# Refining a nanobody against a Ruminococcus WXG100 protein

The target is a WXG100 family type VII secretion target protein from Ruminococcus, and the binder is a nanobody of 124 residues. All structures and outcomes here come from computation, with nothing measured in the laboratory.

Target sequence: MATGLKISTESLGSDIEKIATSIRNIRAYMTVIRNTAVALNSMWEGPSKQAFIQQINSDCENMESLLKTIAEYKNALENANTQYREVSGNIESYINSIRL

Starting design: QVQLQESGGGLVQAGGSLRLSCAASGRASDLYVMGWFRQAPGKEREFVAAVRFSRGTTYYADSVKGRFTISRDNAKNTVFLQMNSLKPEDTAVYYCAGSAFYIDVEIAEDWEYWGKGTQVTVSS

Modelled complex:
């Protein structure tokens, strides 16, 4: 029981870390996209450039909104994992207290 | 290619209010985001507030939430910072900033255009 429960919480902890890593990677990609747009802006003239820059700004803003939603989900998983560990610890403490 | 001009700074007693203005000129219609930073003597420049022009989304530093309000007058390419319930800790040079690109608003190094700054002094 306790060993199987511990493995489950370790797997959830690993998944939470993978989500955190993915959030960081996506933010790095957004920086690359922005820097690429800046570089293209210096080499490009005409009305289609402004539409392109506006689209990049909008896409980045949408990605930021998605990342905030994912971060909220990650935080909810962290809270659930913490509560589960606390309950498991309380049960173990109770069991140990009656063995004596 | 974009010039930013701050105004409205000054001396005010603790608990008082000030309203800062930042007028953008030149190719100001290219701006996507404008905001405010501040720098106290001997400290790093710190983010205060920003507004993105697409959806009007606003951002605030935790230290000013509930006390400061950023707003925009689209017709004049002007942003305002209403500063209420001022504290001595708010004493700093306040800088207007702008960018034509999406940026992380809290990172000073990402901003393209800067004003010269306006002094705000809050006496106790």
């Amino acid at each position: 029981m306790a060993t199987g429960l511990k493995i489950s919480t370790e797997s959830l902890g690993s998944d939470i870390e993978k989500i955190a890593t993915s959030i960081r990677n996506i933010r790095a990609y957004m920086t690359v996209i922005r820097n690429t747009a800046v570089a293209l802006n210096s080499m490009w003239e005409g009305p289609s450039k402004q539409a392109f820059i506006q689209q990049i700004n909008s896409d980045c803003e949408n990605m930021e909104s998605l990342l905030k939603t994912i971060a909220e989900y990650k935080n909810a998983l962290e809270n659930a994992n913490t509560q589960y560990r606390e309950v498991s610890g309380n049960i173990e403490s109770y069991i140990n207290s009656i063995r004596l | 290619q974009v010039q930013l001009q701050e105004s409205g700074g000054g001396l005010v007693q603790a608990g008082g209010s000030l309203r800062l203005s930042c007028a953008a000129s030149g190719r100001a219609s290219d701006l996507y985001v404008m905001g405010w930073f501040r720098q106290a003597p001997g400290k790093e420049r710190e983010f205060v507030a920003a507004v993105r022009f697409s959806r009007g989304t606003t951002y605030y530093a935790d230290s000013v939430k509930g006390r400061f309000t950023i707003s925009r007058d689209n017709a004049k390419n002007t942003v305002f910072l209403q500063m209420n319930s001022l504290k001595p800790e708010d004493t700093a040079v306040y800088y207007c900033a702008g960018s034509a690109f999406y940026i992380d608003v809290e990172i000073a190094e990402d901003w393209e255009y800067w004003g010269k700054g306006t002094q705000v002094t809050v006496s106790s």

Numbering runs sequentially along each chain rather than following an antibody scheme. Target residues are labelled as such, and all others belong to the binder.

The nanobody sits against a helical surface. From CDR3, F101 lies against target A37, V38, N41 and I53, while Y102 spans target M30, N57, C60, E61 and E64. The A100 backbone hydrogen-bonds to target N57, and D110 forms a salt bridge with target R34. Y32 in CDR1 joins R52, S54 and R55 in CDR2 around target E61.

Each variant is built on the best design so far, the incumbent, and compared with it.

## 1. R52K and I103F

R52 rests against target E61 and forms a salt bridge with target E64, while I103 grazes target R34. The pair is predicted to be harmful. The variant cannot be placed reliably, so contacts offer no explanation, though lysine at least keeps the positive charge.

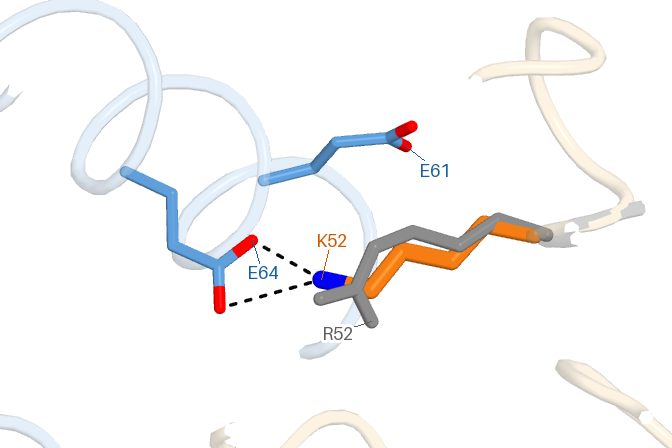
R52K beside target E61 and E64, with the old side chain gray, the new one orange and target residues blue. The close-ups each come from a single predicted structure, whose polar contacts are dashed; the text follows the consensus of the predictions, so the two can differ.

## 2. R52K, R55Y and Y102M

Besides R52, this variant replaces R55, which touches target E61 and hydrogen-bonds to target N62, and Y102, which hydrogen-bonds to target E64. The result is a large predicted loss, with no trustworthy model of the complex. Giving up both a broad aromatic contact and a positive charge near the glutamates is a plausible cause.

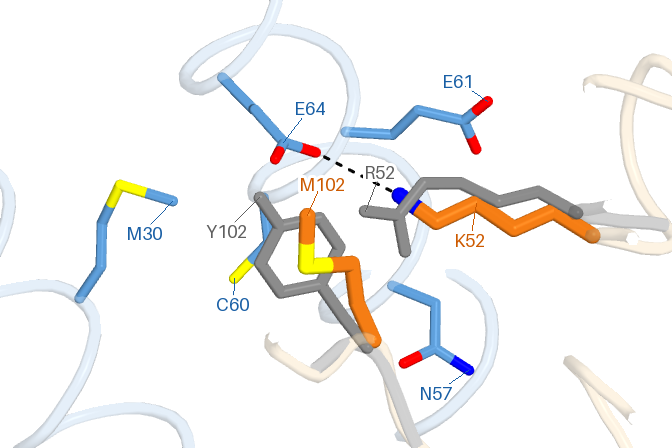
Y102M and R52K with target M30, N57, C60, E61 and E64.

## 3. R55T and F101M

R55 reaches target E61 and N62, and F101 covers the largely nonpolar patch around target V38. The predicted effect is negative, and the binding geometry is uncertain. Threonine lacks arginine's reach and charge, and methionine is more flexible than a ring, so either could be responsible.

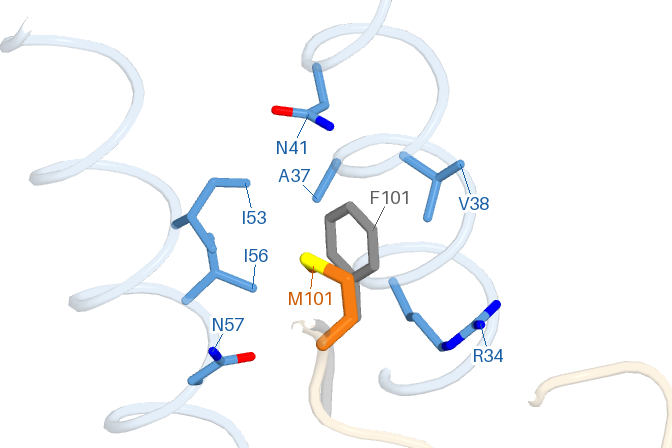
F101M among target A37, V38, N41 and I53.

## 4. R55W and Y59L

R55 lies against target E61, whereas Y59 only brushes target E64 and K68. These changes are predicted to impair binding. No dependable structure emerges, but a bulky, uncharged ring may be a poor substitute for arginine beside a glutamate.

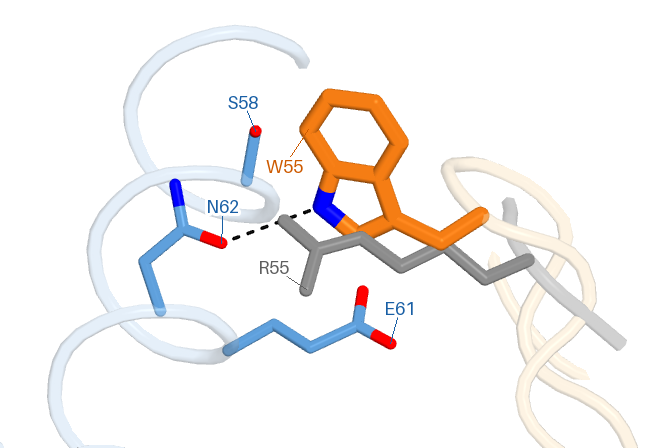
R55W near target S58, E61 and N62.

## 5. Y32Q, S54R and F101H

Y32 leans on target N57, both Y32 and S54 hydrogen-bond to target E61, and F101 occupies its patch. Together the changes bring a predicted loss.

Q32 hardly reaches target N57, and H101 keeps target V38 and N41 but loses A37 and I53. R54 hydrogen-bonds to target S58 and N62, while R55 comes off target E61. The new polar bonds apparently cannot repay the lost contacts.

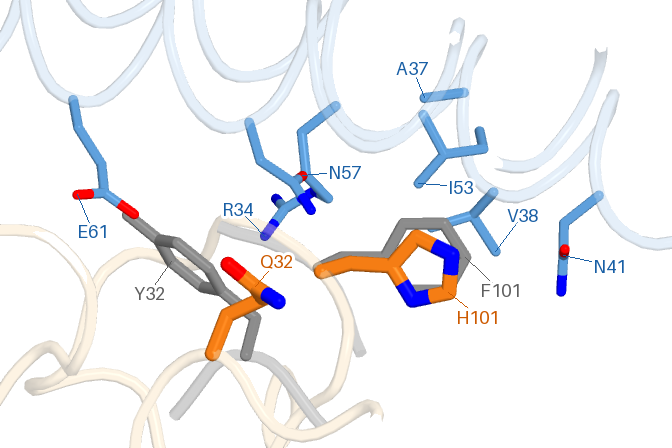
F101H and Y32Q with target V38, N41, N57 and E61.

## 6. S54I and D110Y

S54 hydrogen-bonds to target E61, and D110 pairs its charge with target R34. Replacing both is predicted to be harmless, though no improvement, so the incumbent stays. I54 settles against target N57 and S58, and Y110 against target R34. New packing seems to offset the lost polar bonds.

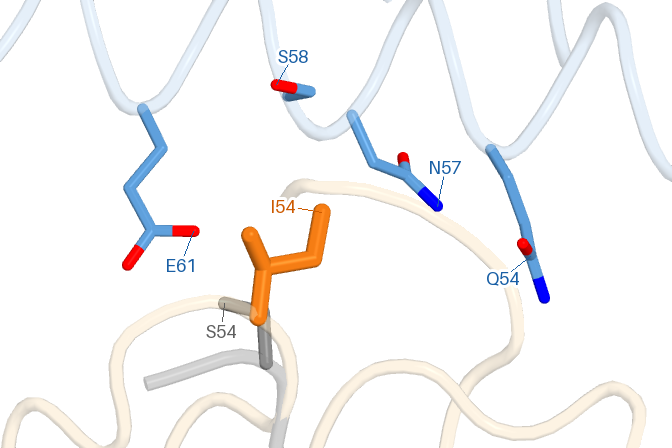
S54I near target N57, S58 and E61.

## 7. R55K and T57S

R55 contacts target E61 and N62, while T57 merely skims target E61. The predicted effect is neutral, and neither change is kept. K55 retains the hydrogen bond to target N62, S57 remains peripheral, and Y102 loses its bond to target E64. A long, positive side chain may be what matters at position 55.

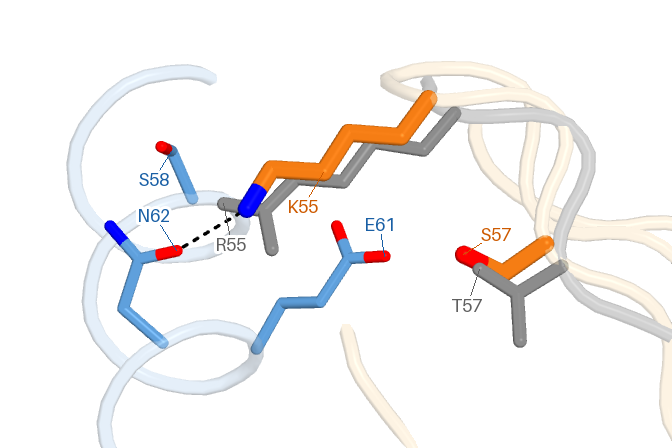
R55K and T57S beside target S58, E61 and N62.

## 8. S54A and Y102I

S54 bonds to target E61, and Y102 stretches from target M30 to E64. This variant is predicted to be harmful, and its placement is unresolved. Both hydroxyls are gone, and isoleucine probably cannot cover the surface that tyrosine does.

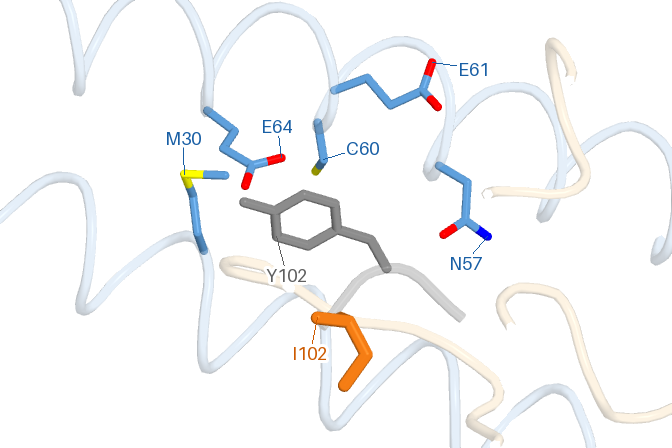
Y102I with target M30, N57, C60, E61 and E64.

## 9. R55Y, Y59F and F101Q

R55 engages target E61 and N62, Y59 sits at the rim near target E64, and F101 covers target A37 and V38. The combination is predicted to impair binding.

Y55 makes extensive contact with target S58, E61 and N62, and F59 meets target E64, but Q101 scarcely reaches the patch. The gains at the rim may be outweighed by this lost packing, the lost charge at 55, or both.

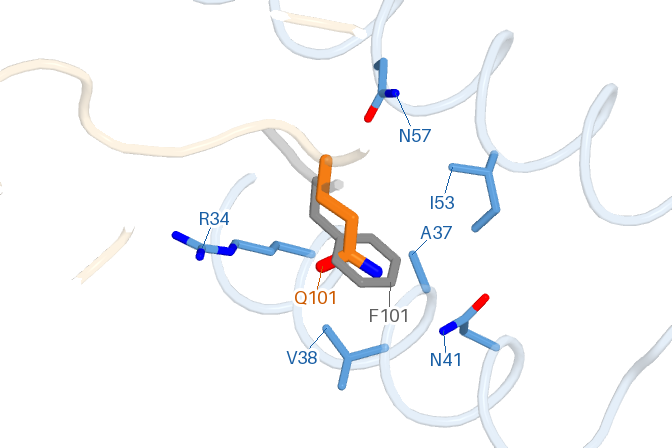
F101Q near target A37, V38, N41 and I53.

## 10. Y32L and R55Y

Y32 contacts target N57 and E61, and R55 contacts target E61 and N62. A predicted loss follows. L32 keeps only target N57, and Y55 only target N62. S54 also loses its bond to target E61, and F101 and Y102 each give up some packing. Letting go of that glutamate may loosen the wider interface.

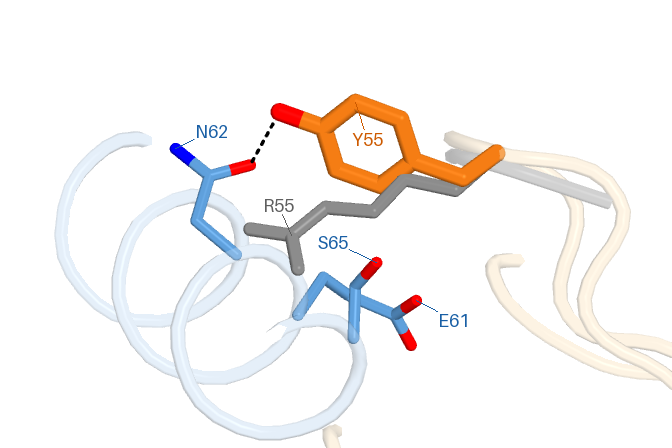
R55Y near target E61, N62 and S65, with the old binder superposed on the new pose.

## 11. Y32F and S54G

Y32 and S54 each offer a hydroxyl to target E61. Removing both is predicted to be helpful, and this variant becomes the incumbent.

F32 lies against target N57 and E61, G54 makes little contact, and R55 gains a backbone hydrogen bond with target E61. Perhaps the ring matters more than its hydroxyl, or glycine lets the loop settle differently. The two changes cannot be separated here.

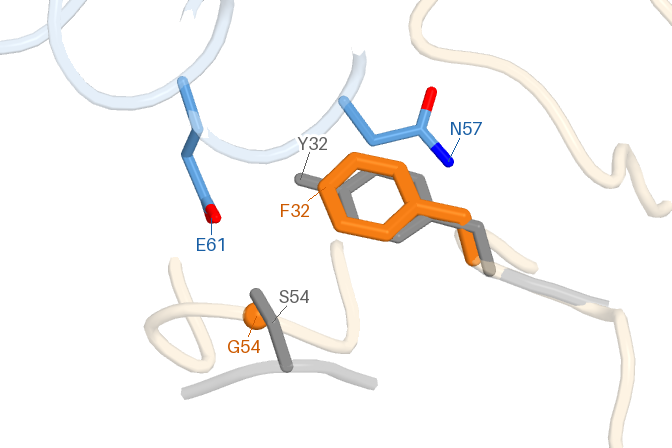
Y32F and S54G with target N57 and E61.

## 12. G56S and F101V

G56 is only just within reach of target E61, while F101 contacts target A37, V38, N41 and I53. The changes are predicted to be harmless, but are not adopted.

S56 stays marginal, and V101 holds the patch except for target I53. Y102 trades packing against target M30 and E64 for target R34, R55 reaches target S65, and E112 bonds to target N41. A smaller nonpolar residue seems tolerable at 101, perhaps because other contacts compensate.

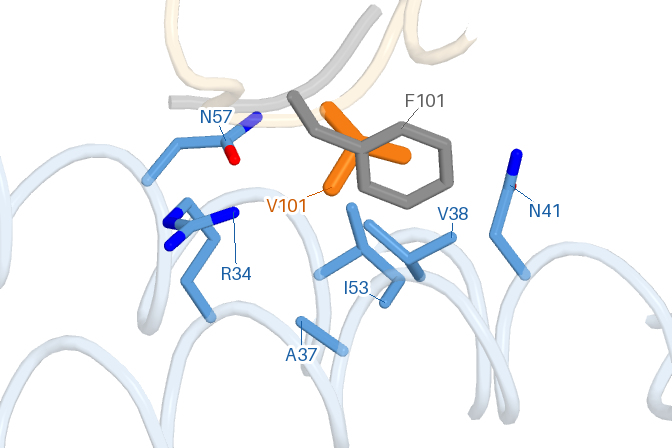
F101V among target A37, V38, N41 and I53.

## 13. F32H and F101R

F32 rests against target N57 and E61, and F101 against the patch around target V38. The predicted effect is strongly negative.

The nanobody moves on the target, leaving H32 at target R34 and R101 at target T31. A100 and Y102 both lose their backbone bonds to target N57. A charged side chain probably suits the nonpolar patch poorly, though H32 may share the blame.

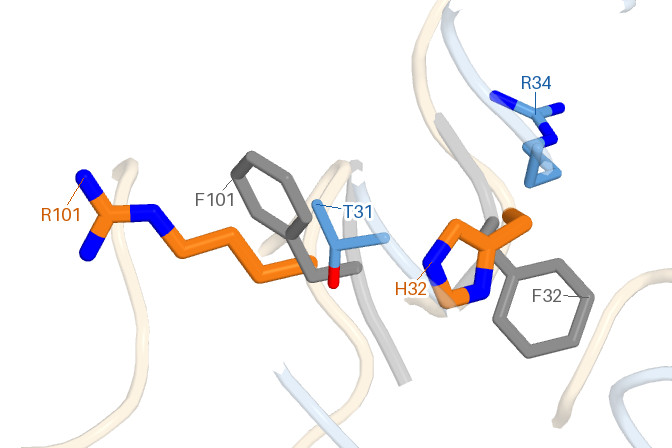
F101R and F32H near target T31 and R34, with the old binder superposed on the new pose.

## 14. Y59S and I103V

In the incumbent, Y59 touches and hydrogen-bonds to target E64, while I103 grazes target R34. Predicted binding is essentially unchanged, so the incumbent stands.

Both new residues make only faint contact. The salt bridges from R52 and D110 disappear, but Y102 and D110 gain backbone hydrogen bonds with target R34, which may balance the account.

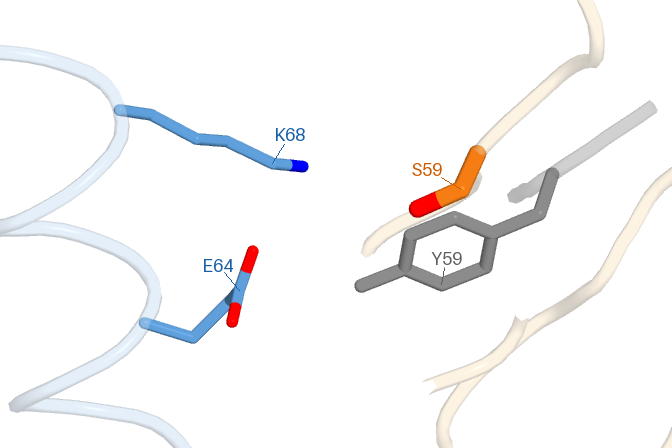
Y59S near target E64 and K68.

## 15. D30E and R52K

D30 lies at the fringe by target Q50, and R52 contacts target E61 and E64. The predicted effect is neutral, and the pair is set aside.

The longer E30 reaches target Q50, and K52 preserves the salt bridge with target E64. Lysine thus looks acceptable here, which suggests that its companion changes drove the losses in variants 1 and 2.

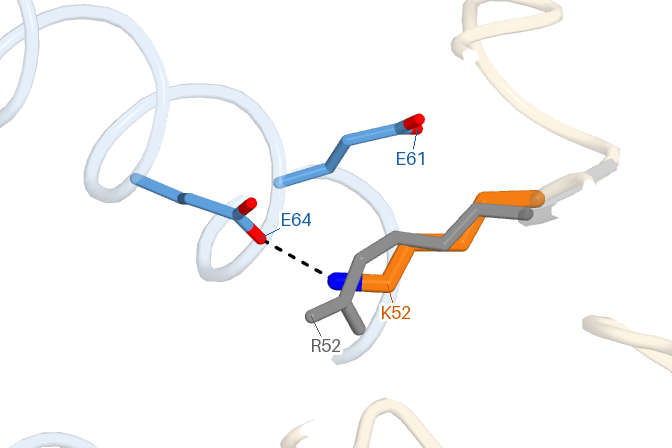
R52K beside target E61 and E64.

## 16. A100I and I103G

A100 bonds to target N57 through its backbone, and I103 has little contact with target R34. The pair yields a predicted gain and is carried forward.

I100 keeps the backbone bond, G103 remains marginal, and Y102 and D110 gain backbone hydrogen bonds with target R34. Less bulk at 103 may help CDR3 approach that arginine. However, the same bonds appeared with I103V without a net gain, and I100 may contribute too.

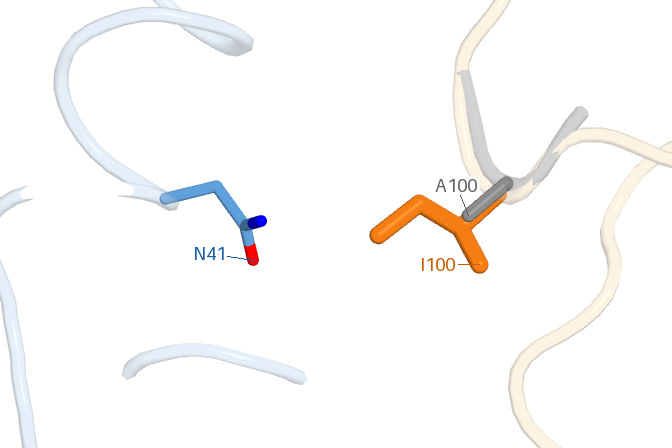
A100I near target N41.

## 17. D30N and D110E

D30 now hydrogen-bonds to target Q50, and D110 holds target R34 through packing, a salt bridge and a backbone bond. These changes are predicted to be harmless, without displacing the incumbent. N30 touches target Q50 without the hydrogen bond, and E110 reproduces the aspartate's contacts, so the exchange appears conservative.

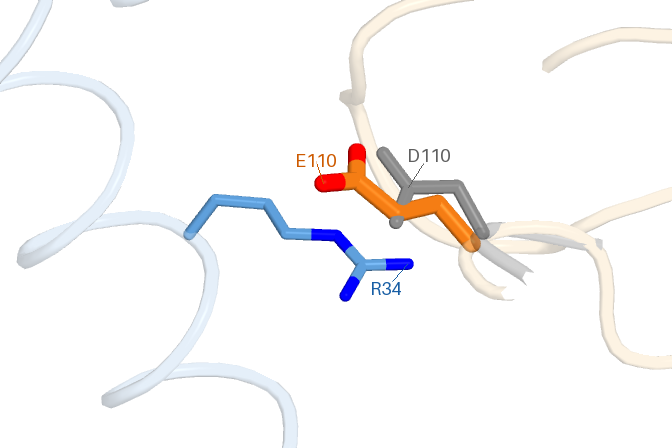
D110E with target R34.

## 18. S29Y and F101Q

S29 brushes target Q50, and F101 still covers its patch. The variant suffers a large predicted loss and cannot be positioned with confidence. Tyrosine's bulk could play a part, but glutamine at 101 also accompanied the loss in variant 9, suggesting that this site disfavors polar side chains.

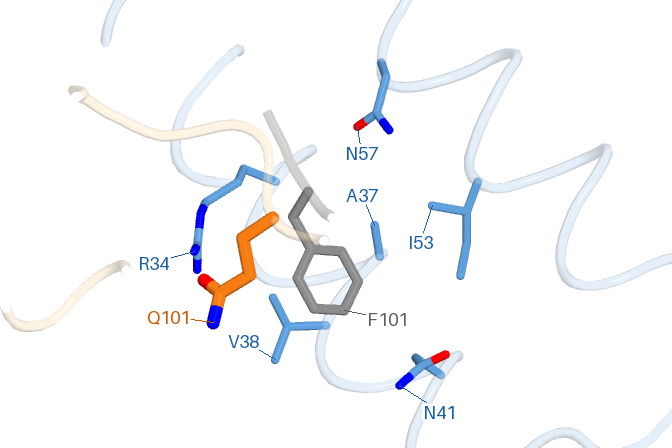
F101Q near target A37, V38, N41 and I53, with the variant superposed on the earlier design's pose.

## 19. D30E, G54S and D110Y

D30 hydrogen-bonds to target Q50, G54 skims target E61, and D110 is paired with target R34. The three changes are predicted to improve binding, giving a new incumbent.

E30 rests against target Q50. S54 recovers its hydrogen bond to target E61, while R55 loses its backbone bond there. Y110 keeps the packing and backbone bond with target R34, whose flat guanidinium group can suit an aromatic neighbor. D30E and D110Y each appeared earlier in neutral pairs, so the benefit may depend on context.

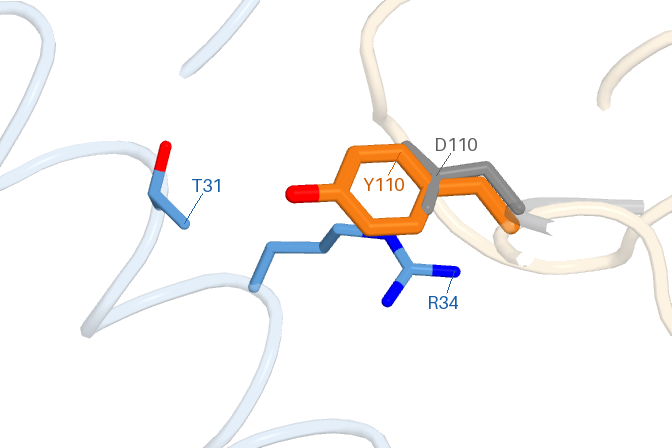
D110Y beside target T31 and R34.

## What the predictions favor

Variant 19 is the best design overall, carrying D30E, Y32F, A100I, I103G and D110Y, with position 54 back to serine. It shows a large predicted gain over the start, although its modelled interface is only moderately confident.

Final design: QVQLQESGGGLVQAGGSLRLSCAASGRASELFVMGWFRQAPGKEREFVAAVRFSRGTTYYADSVKGRFTISRDNAKNTVFLQMNSLKPEDTAVYYCAGSIFYGDVEIAEYWEYWGKGTQVTVSS

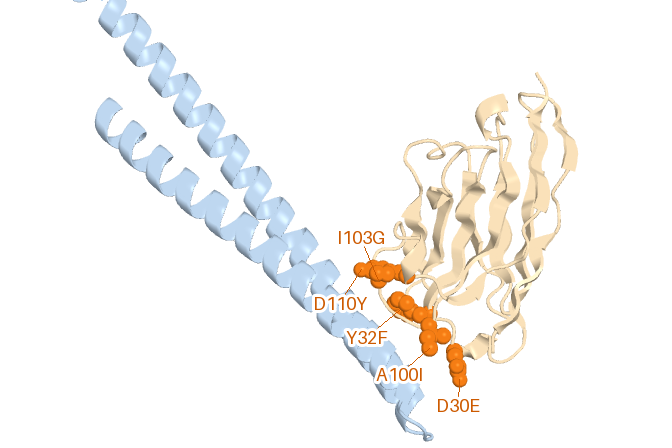
The whole final complex, with the target pale blue, the binder pale orange and side chains that differ from the start as orange spheres.

Because changes came in groups, preferences at single positions are inferences. The predictions favor a CDR3 core with phenylalanine at 101 on target A37, V38, N41 and I53, and tyrosine at 102 reaching from target M30 to E64. Backbone bonds from 100 and 102 to target N57 support that core. Valine is tolerated at 101.

Around target E61, N62 and E64, they favor long, positive side chains at 52 and 55, with phenylalanine at 32 and serine or glycine at 54. Near target R34, they favor a small residue at 103 and accept an acid or tyrosine at 110, with E112 supplying the salt bridge in the final design.

The changes to avoid are those seen only in variants with predicted losses: polar or charged residues or methionine at 101, removal of the ring at 102, uncharged residues at 55, glutamine, leucine or histidine at 32, and phenylalanine at 103.